# Designing a minibinder for thiamin-phosphate pyrophosphorylase

The target is thiamin-phosphate pyrophosphorylase from Campylobacterota.

Target sequence: MLYALVDRETLIQRDISLQEHLTNLRRFQIPILQYRNKIGNLPEKRADLLTIRQYYKGTLIINDTIELIDMADGLHVGQEDIATYSDNPEDAIRYIRQKIGDKLLGLSTHNLKEIEQANRLDIDYIGLGAYRPTDTKKSASVGGEALLELAKASTHPVAIIGGVRLNDDFDSHIKYKVIGSGLYSS

Starting binder: MTPEERFRFLQRAQEFIANDDDSSDRAAEFYELAMEFKDSGNDEYYEQALELLREFVRKVRRRR

Predicted complex (target, then binder):
């Protein structure tokens, strides 16, 4: 199942407007889309979400910014994000769940230890990456087919991320293939 | 993926087997397959390493 990642920094780097990108995304039947913006302020993120809702009618996930959850169908958080709430991941997830209720909650994972931790958490899916690591600073990362084997340790649905391409095919234990750069026009 | 990337990923995966199981035999067998893959470029060794990893993950999953 296709999971689009719309990243504000990538749009800026490629000189693509959000509206142009959303128009191009209509070519794909995208059931789930994440909005990520690590550089904008809250009013800018709110404006982007309003624009996305004009163009996209599927499941909308917001990265990190829990304050805007009323404009989204779910929240996706990383290991650094949950650490800001508590040193105990279960306490952090309970706090987040209290704020977002039954909305979708995704958590980024990178290895077997984090997968096993996530199995004990009240979340709806894990992100697991990178499938194709592009940064040598990820020297501890397992990628490729070995990562797909690690994915089988998850009790939650798995969203594979990181260098994933439209023509990648995964076994049924992978629910989502998360694509960022492969969906941009240039 | 390149053979070099696949070998590096096997090395990282071996660390999980070595740390979890306390058995050097499984981790040693996995390492030997990874080295045979690196030295020969023969994908059969790569597939055998993935099969051992799959068996290990099945074991880990059943403990939960």
């Amino acid at each position: 199942m296709l999971y689009a990642l719309v990243d504000r920094e990538t749009l800026i780097q490629r000189d693509i407007s959000l509206q142009e990108h959303l128009t191009n995304l209509r070519r794909f039947q995208i059931p789930i889309l994440q909005y990520r913006n690590k550089i904008g302020n809250l009013p800018e993120k709110r404006a982007d979400l309003l624009t996305i809702r004009q163009y996209y009618k599927g499941t909308l996930i917001i990265n990190d910014t829990i304050e805007l959850i009323d404009m989204a169908d779910g929240l996706h958080v990383g290991q650094e994000d949950i650490a800001t709430y508590s040193d105990n991941p279960e306490d952090a997830i309970r706090y987040i769940r209290q704020k977002i209720g039954d909305k979708l909650l995704g958590l980024s994972t990178h290895n077997l230890k984090e997968i096993e931790q996530a199995n004990r958490l009240d979340i709806d899916y894990i992100g697991l990456g990178a499938y194709r690591p592009t940064d040598t600073k990820k020297s501890a990362s397992v990628g490729g087919e070995a990562l797909l084997e690690l994915a089988k340790a998850s009790t939650h649905p798995v969203a594979i991320i990181g260098g994933v391409r439209l023509n990648d095919d995964f076994d049924s234990h992978i629910k989502y293939k998360v694509i960022g750069s492969g969906l941009y026009s240039s | 993926m390149t053979p070099e990337e696949r070998f590096r990923f096997l090395q990282r995966a071996q660390e999980f087997i070595a740390n979890d199981d306390d058995s050097s035999d499984r981790a040693a067998e996995f390492y030997e397959l990874a080295m045979e893959f690196k030295d020969s470029g023969n994908d059969e060794y790569y597939e055998q390493a993935l099969e051992l990893l799959r068996e290990f993950v099945r074991k880990v999953r059943r403990r939960r």

All structures and binding effects here are computed, not measured.

## Trial 1: R6Y, F9Y, F56W

How are R6Y, F9Y and F56W expected to affect binding?

Prediction: Binding is likely weaker than in the starting design, which remains the current lead. Binder Arg6 loses its salt bridge to target Glu145, Phe9 its packing on target Pro133 and Val142–Gly144, and Phe56 its contact with target Leu112. The binder sits differently, with none of the replacements making steady contact.

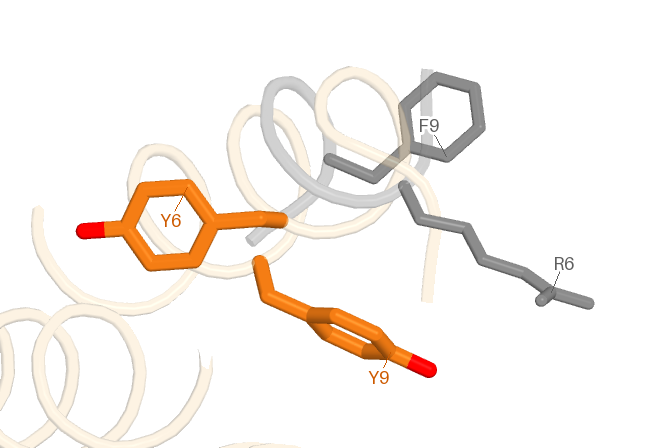
F9Y and R6Y, old binder overlaid on the new pose, with old side chains gray, new ones orange and target residues blue (none is near enough here). Dashes in these pictures mark polar contacts in a single prediction; the text goes by what most predictions agree on, which may be fewer bonds.

## Trial 2: M1N, R6H, R12L

Should M1N, R6H and R12L count as a predicted gain in binding?

Prediction: No, as a large loss, with no reliable pose. The changes remove Met1's packing on target Tyr131, Arg132 and Gly144, Arg6's salt bridge, and Arg12's hydrogen bond to the target's Ser139 backbone. Leucine's side chain cannot donate that bond.

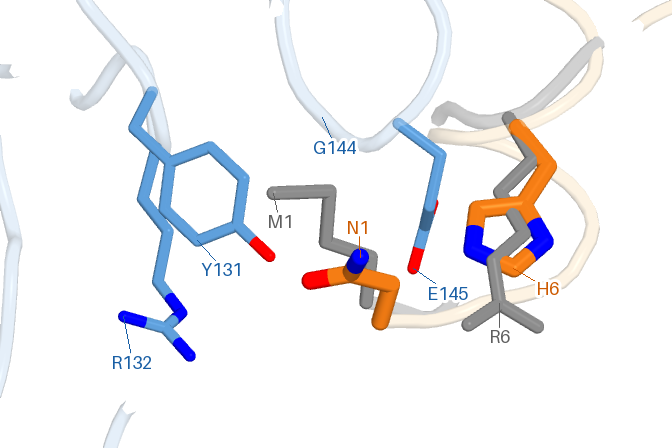
M1N and R6H overlaid on the earlier pose, beside target Tyr131, Arg132, Gly144 and Glu145.

## Trial 3: F16L

Would you expect F16L to loosen the binder's hold?

Prediction: No, it tightens considerably, and this becomes the current lead. In the binder's first helix, Phe16 rests on target Asn111 and Leu112, whereas Leu16 meets target Leu150. A compact, branched side chain probably fits this hydrophobic surface better. Binder Arg64 also leaves the like-charged target Arg120.

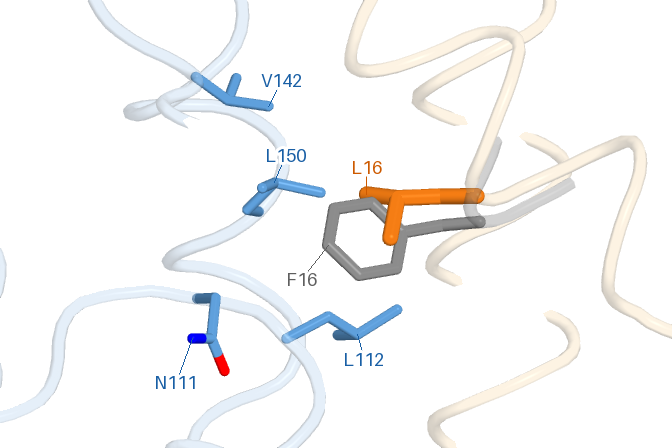
F16L with target Asn111, Leu112, Val142 and Leu150.

## Trial 4: L53F, R61K, R64N

Does predicted binding get better or worse with L53F, R61K and R64N?

Prediction: Much worse, most likely. In the current lead's third helix, Leu53 lies against target Ala146 and Glu149, and Arg61 hydrogen-bonds to the target's Lys152 backbone; Arg64 has no lasting partner. The variant's placement is too uncertain to reveal a cause.

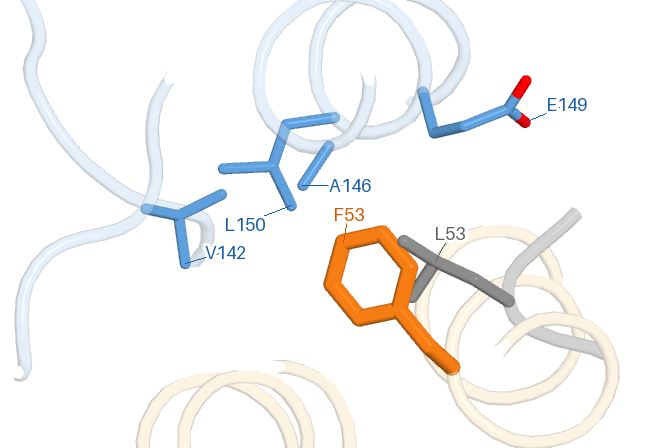
L53F with target Val142, Ala146, Glu149 and Leu150.

## Trial 5: R12N, D20Y, R61K

What is the expected effect of R12N, D20Y and R61K?

Prediction: Binding is likely far weaker than the current lead's. The pose shifts, and binder position 12 trades its hydrogen bond to the target's Ser139 backbone for one to Ser141. Lys61 keeps the bond to target Lys152, while Tyr20, like Asp20, finds no steady partner. These modest differences do not explain the drop.

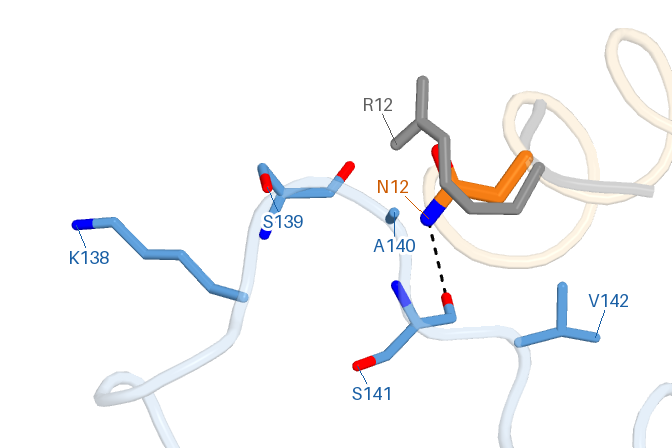
R12N beside target Lys138 through Val142.

## Trial 6: M1Q, R12L, L16M

Do M1Q, R12L and L16M make a predicted gain-of-binding variant?

Prediction: No, it loses binding. The binder settles elsewhere, and all three positions disengage: Met1 from around target Tyr131, Arg12 from the target's Ser139 loop, and Leu16 from target Leu150. Methionine is hydrophobic too, but its merit cannot be judged separately here.

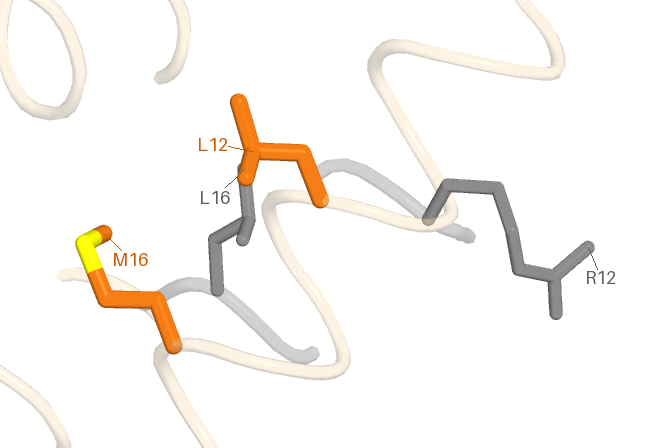
R12L and L16M, old binder overlaid on the new pose, with no target residue near enough to draw.

## Trial 7: R8K, R12K, V60E

Would you expect R8K, R12K and V60E to loosen the hold?

Prediction: Yes, greatly, and no dependable pose emerges. Binder Arg8 has no steady contact to lose, but Lys12 offers fewer hydrogen-bond donors than arginine to the target's Ser139 loop. Val60 sits against target Glu116, so a glutamate there may be repelled.

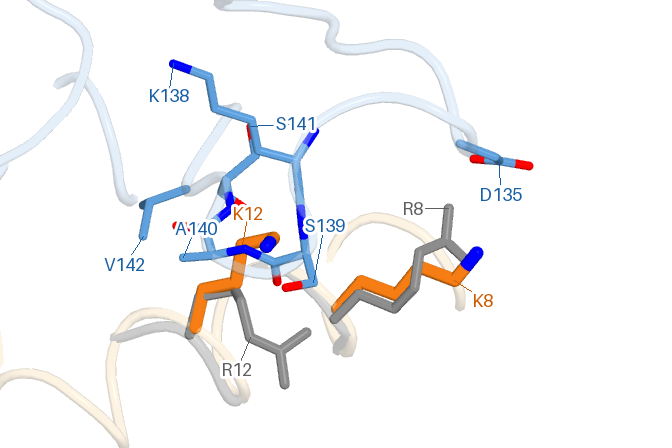
R12K and R8K overlaid on the earlier pose, near target Asp135 and Lys138 through Val142.

## Trial 8: M1E, F9Y, R54Q

Is binding modelled as better or worse with M1E, F9Y and R54Q?

Prediction: Most likely far worse, with placement unresolved. Glu1 replaces a hydrophobic contact with a charge, Tyr9 adds a hydroxyl to the ring lying on target Pro133 and Val142, and neutral Gln54 cannot keep Arg54's salt bridge to target Glu149. Any could contribute.

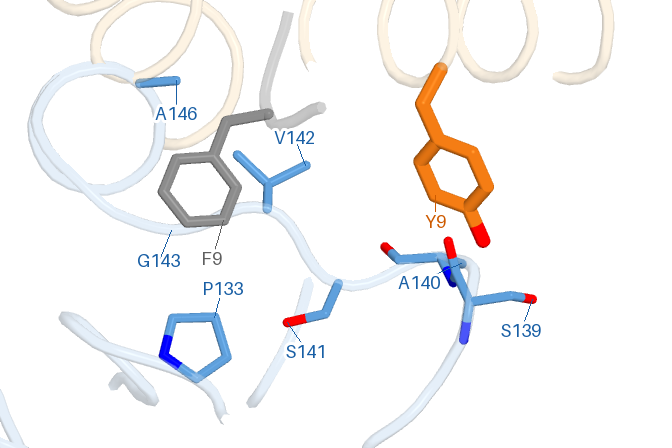
F9Y overlaid on the earlier pose, near target Pro133, Val142, Gly143 and Ala146.

## Trial 9: L16E, L50Y, L53R

How should L16E, L50Y and L53R compare with the current lead?

Prediction: Binding is likely severely impaired, and the model finds no convincing pose. These binder leucines cover target Leu150 (Leu16), Glu145 and Ala146 (Leu50), and Ala146 and Glu149 (Leu53). Burying two charges and a bulkier ring against this partly nonpolar helix is plausibly costly.

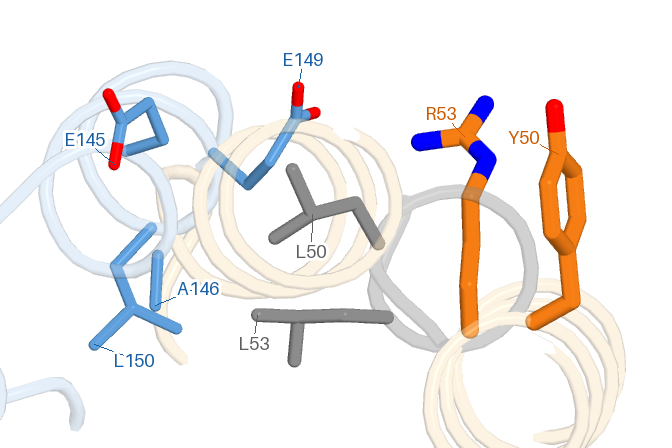
L53R and L50Y overlaid on the earlier pose, with target Glu145, Ala146, Glu149 and Leu150.

## Trial 10: R6Y, R8N, R61L

Should R6Y, R8N and R61L be considered a predicted gain?

Prediction: No, binding falls sharply, leaving no trustworthy pose. Three positive charges go, although binder Arg8 has no stable partner. Tyr6 cannot form a salt bridge with target Glu145, nor can Leu61's side chain hydrogen-bond to the target's Lys152 backbone.

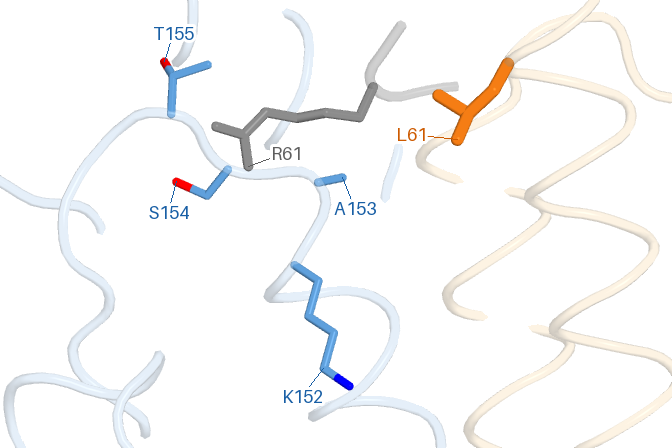
R61L overlaid on the earlier pose, beside target Lys152 through Thr155.

## Trial 11: N19D, F56L, R61K

Would you expect N19D, F56L and R61K to loosen the hold?

Prediction: No, it tightens, and all three carry forward in the current lead. Unlike Asn19, binder Asp19 reaches target Lys113, where its negative charge may help. Leu56 only grazes target Leu112, on which Phe56 packs, and Lys61 rests on target Ala153 instead of bonding to Lys152.

The pose also shifts: binder Met1 loses its contacts, Glu5 meets target Val142, and Phe9 reaches target Glu145 and Ala146. No single change can claim the gain.

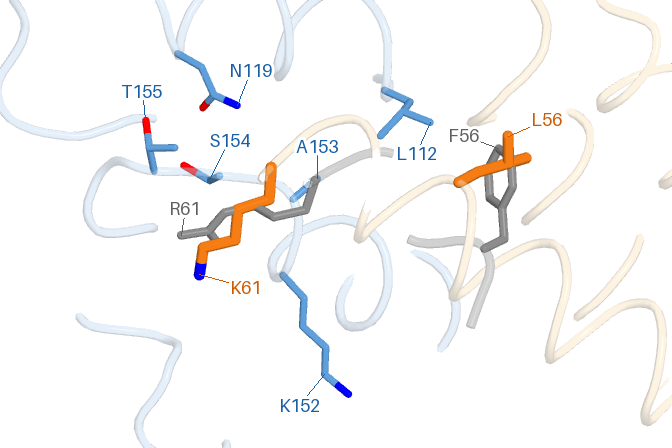
R61K and F56L with target Leu112, Asn119 and Lys152 through Thr155.

## Trial 12: L53F

Does L53F make predicted binding better or worse?

Prediction: Most likely neither, so the current lead keeps Leu53. The larger ring retains contact with target Glu149 and adds Leu150, which binder Val57 now touches too. The site seems to accommodate extra bulk without rewarding it.

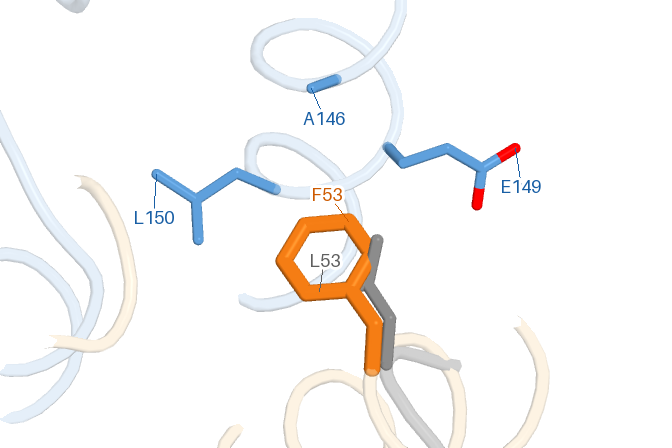
L53F with target Ala146, Glu149 and Leu150.

## Trial 13: L16S, D19S, K61H

What binding outcome is expected from L16S, D19S and K61H?

Prediction: Likely far weaker than the current lead. Binder Leu16 nestles against target Ala146, Leu147 and Leu150, with a backbone hydrogen bond to Leu112. Ser16 keeps none of this, probably being too small and polar, and Ser19 loses target Lys113. His61 stays on target Ala153 and bonds to the Lys152 backbone. The binder shifts, bringing its Ala28 and Tyr31 onto the target while Glu5 and Phe9 lose contacts.

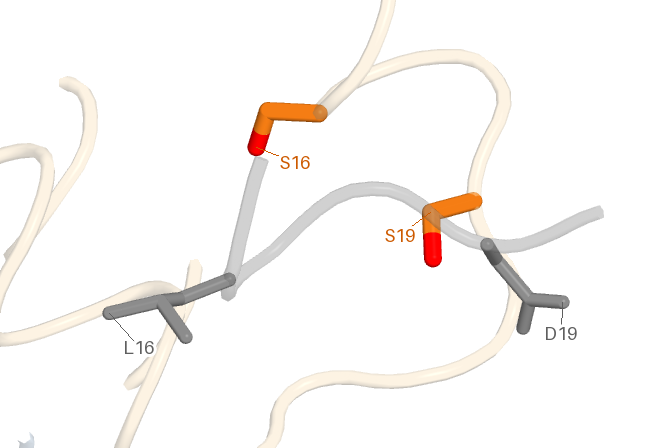
L16S and D19S, old binder overlaid on the new pose, with no target residue near enough to draw.

## Trial 14: F9S, L16P, R54I

Are F9S, L16P and R54I predicted to gain binding?

Prediction: No, they lose a great deal, and no credible pose appears. Ser9 lacks the ring covering target Glu145 and Ala146, and Ile54 lacks the charge pairing with target Glu149. Proline may distort the binder's first helix where Leu16 meets target Leu150.

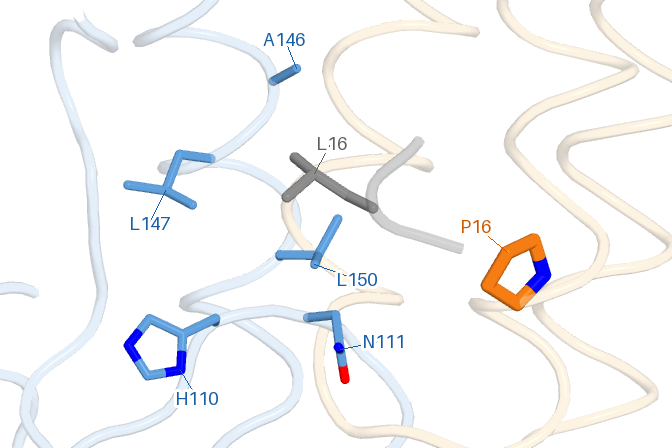
L16P overlaid on the earlier pose, near target His110, Asn111, Ala146, Leu147 and Leu150.

## Trial 15: D20Y, L53F, R64N

Would you expect D20Y, L53F and R64N to loosen the hold?

Prediction: No, it tightens, and all three enter the current lead. Where binder Asp20 has no steady contact, Tyr20 extends from its loop over target Leu112, Lys113 and Glu116, hydrogen-bonding to the last. Phe53 again adds target Leu150. Asn64 stays against target Asn119 but gives up Arg64's bond to that backbone and its contact with Thr155.

Since L53F alone is neutral, Tyr20 is a plausible source of the gain, though it is not isolated. Each change also appears in an earlier losing combination, so context seems to matter.

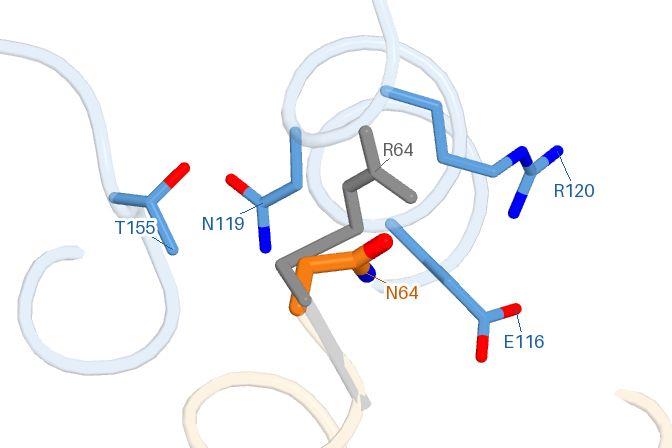
R64N with target Glu116, Asn119, Arg120 and Thr155.

## The resulting design

The best design combines F16L, N19D, D20Y, L53F, F56L, R61K and R64N. It is predicted to bind far better than the start, with a confidently modelled interface.

Final binder: MTPEERFRFLQRAQELIADYDDSSDRAAEFYELAMEFKDSGNDEYYEQALELFRELVRKVKRRN

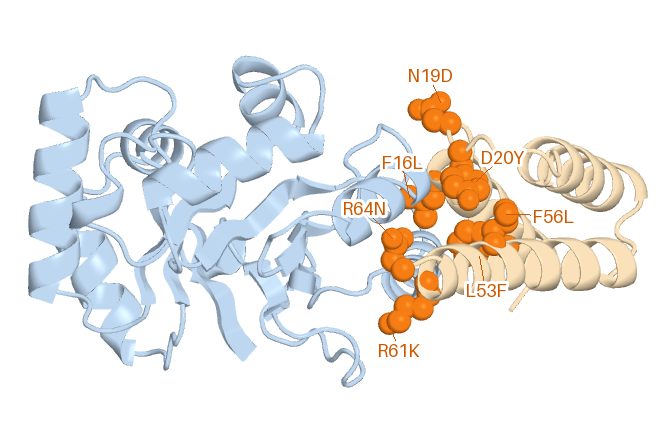
The final complex, with the target pale blue, the binder pale orange and side chains differing from the start as orange spheres.

## What this target wants

The predictions favor hydrophobic cover for target Ala146, Leu147 and Leu150. Leucine at binder position 16 has the clearest support, flanked by Phe9, Val57 and either leucine or phenylalanine at 53. Tyr20 and Val60 cover target Leu112 and Glu116.

Around this core, the models favor binder Arg54 and Arg63 paired with target Glu149 and Glu116, and Arg12 and Lys61 donating hydrogen bonds to the target backbone at Ala130 and Ser154.

They disfavor serine, glutamate or proline at binder position 16, an acid at 60, and replacing Arg6, Phe9, Arg12 or Arg54. These warnings all come from combined changes, so each is tentative individually.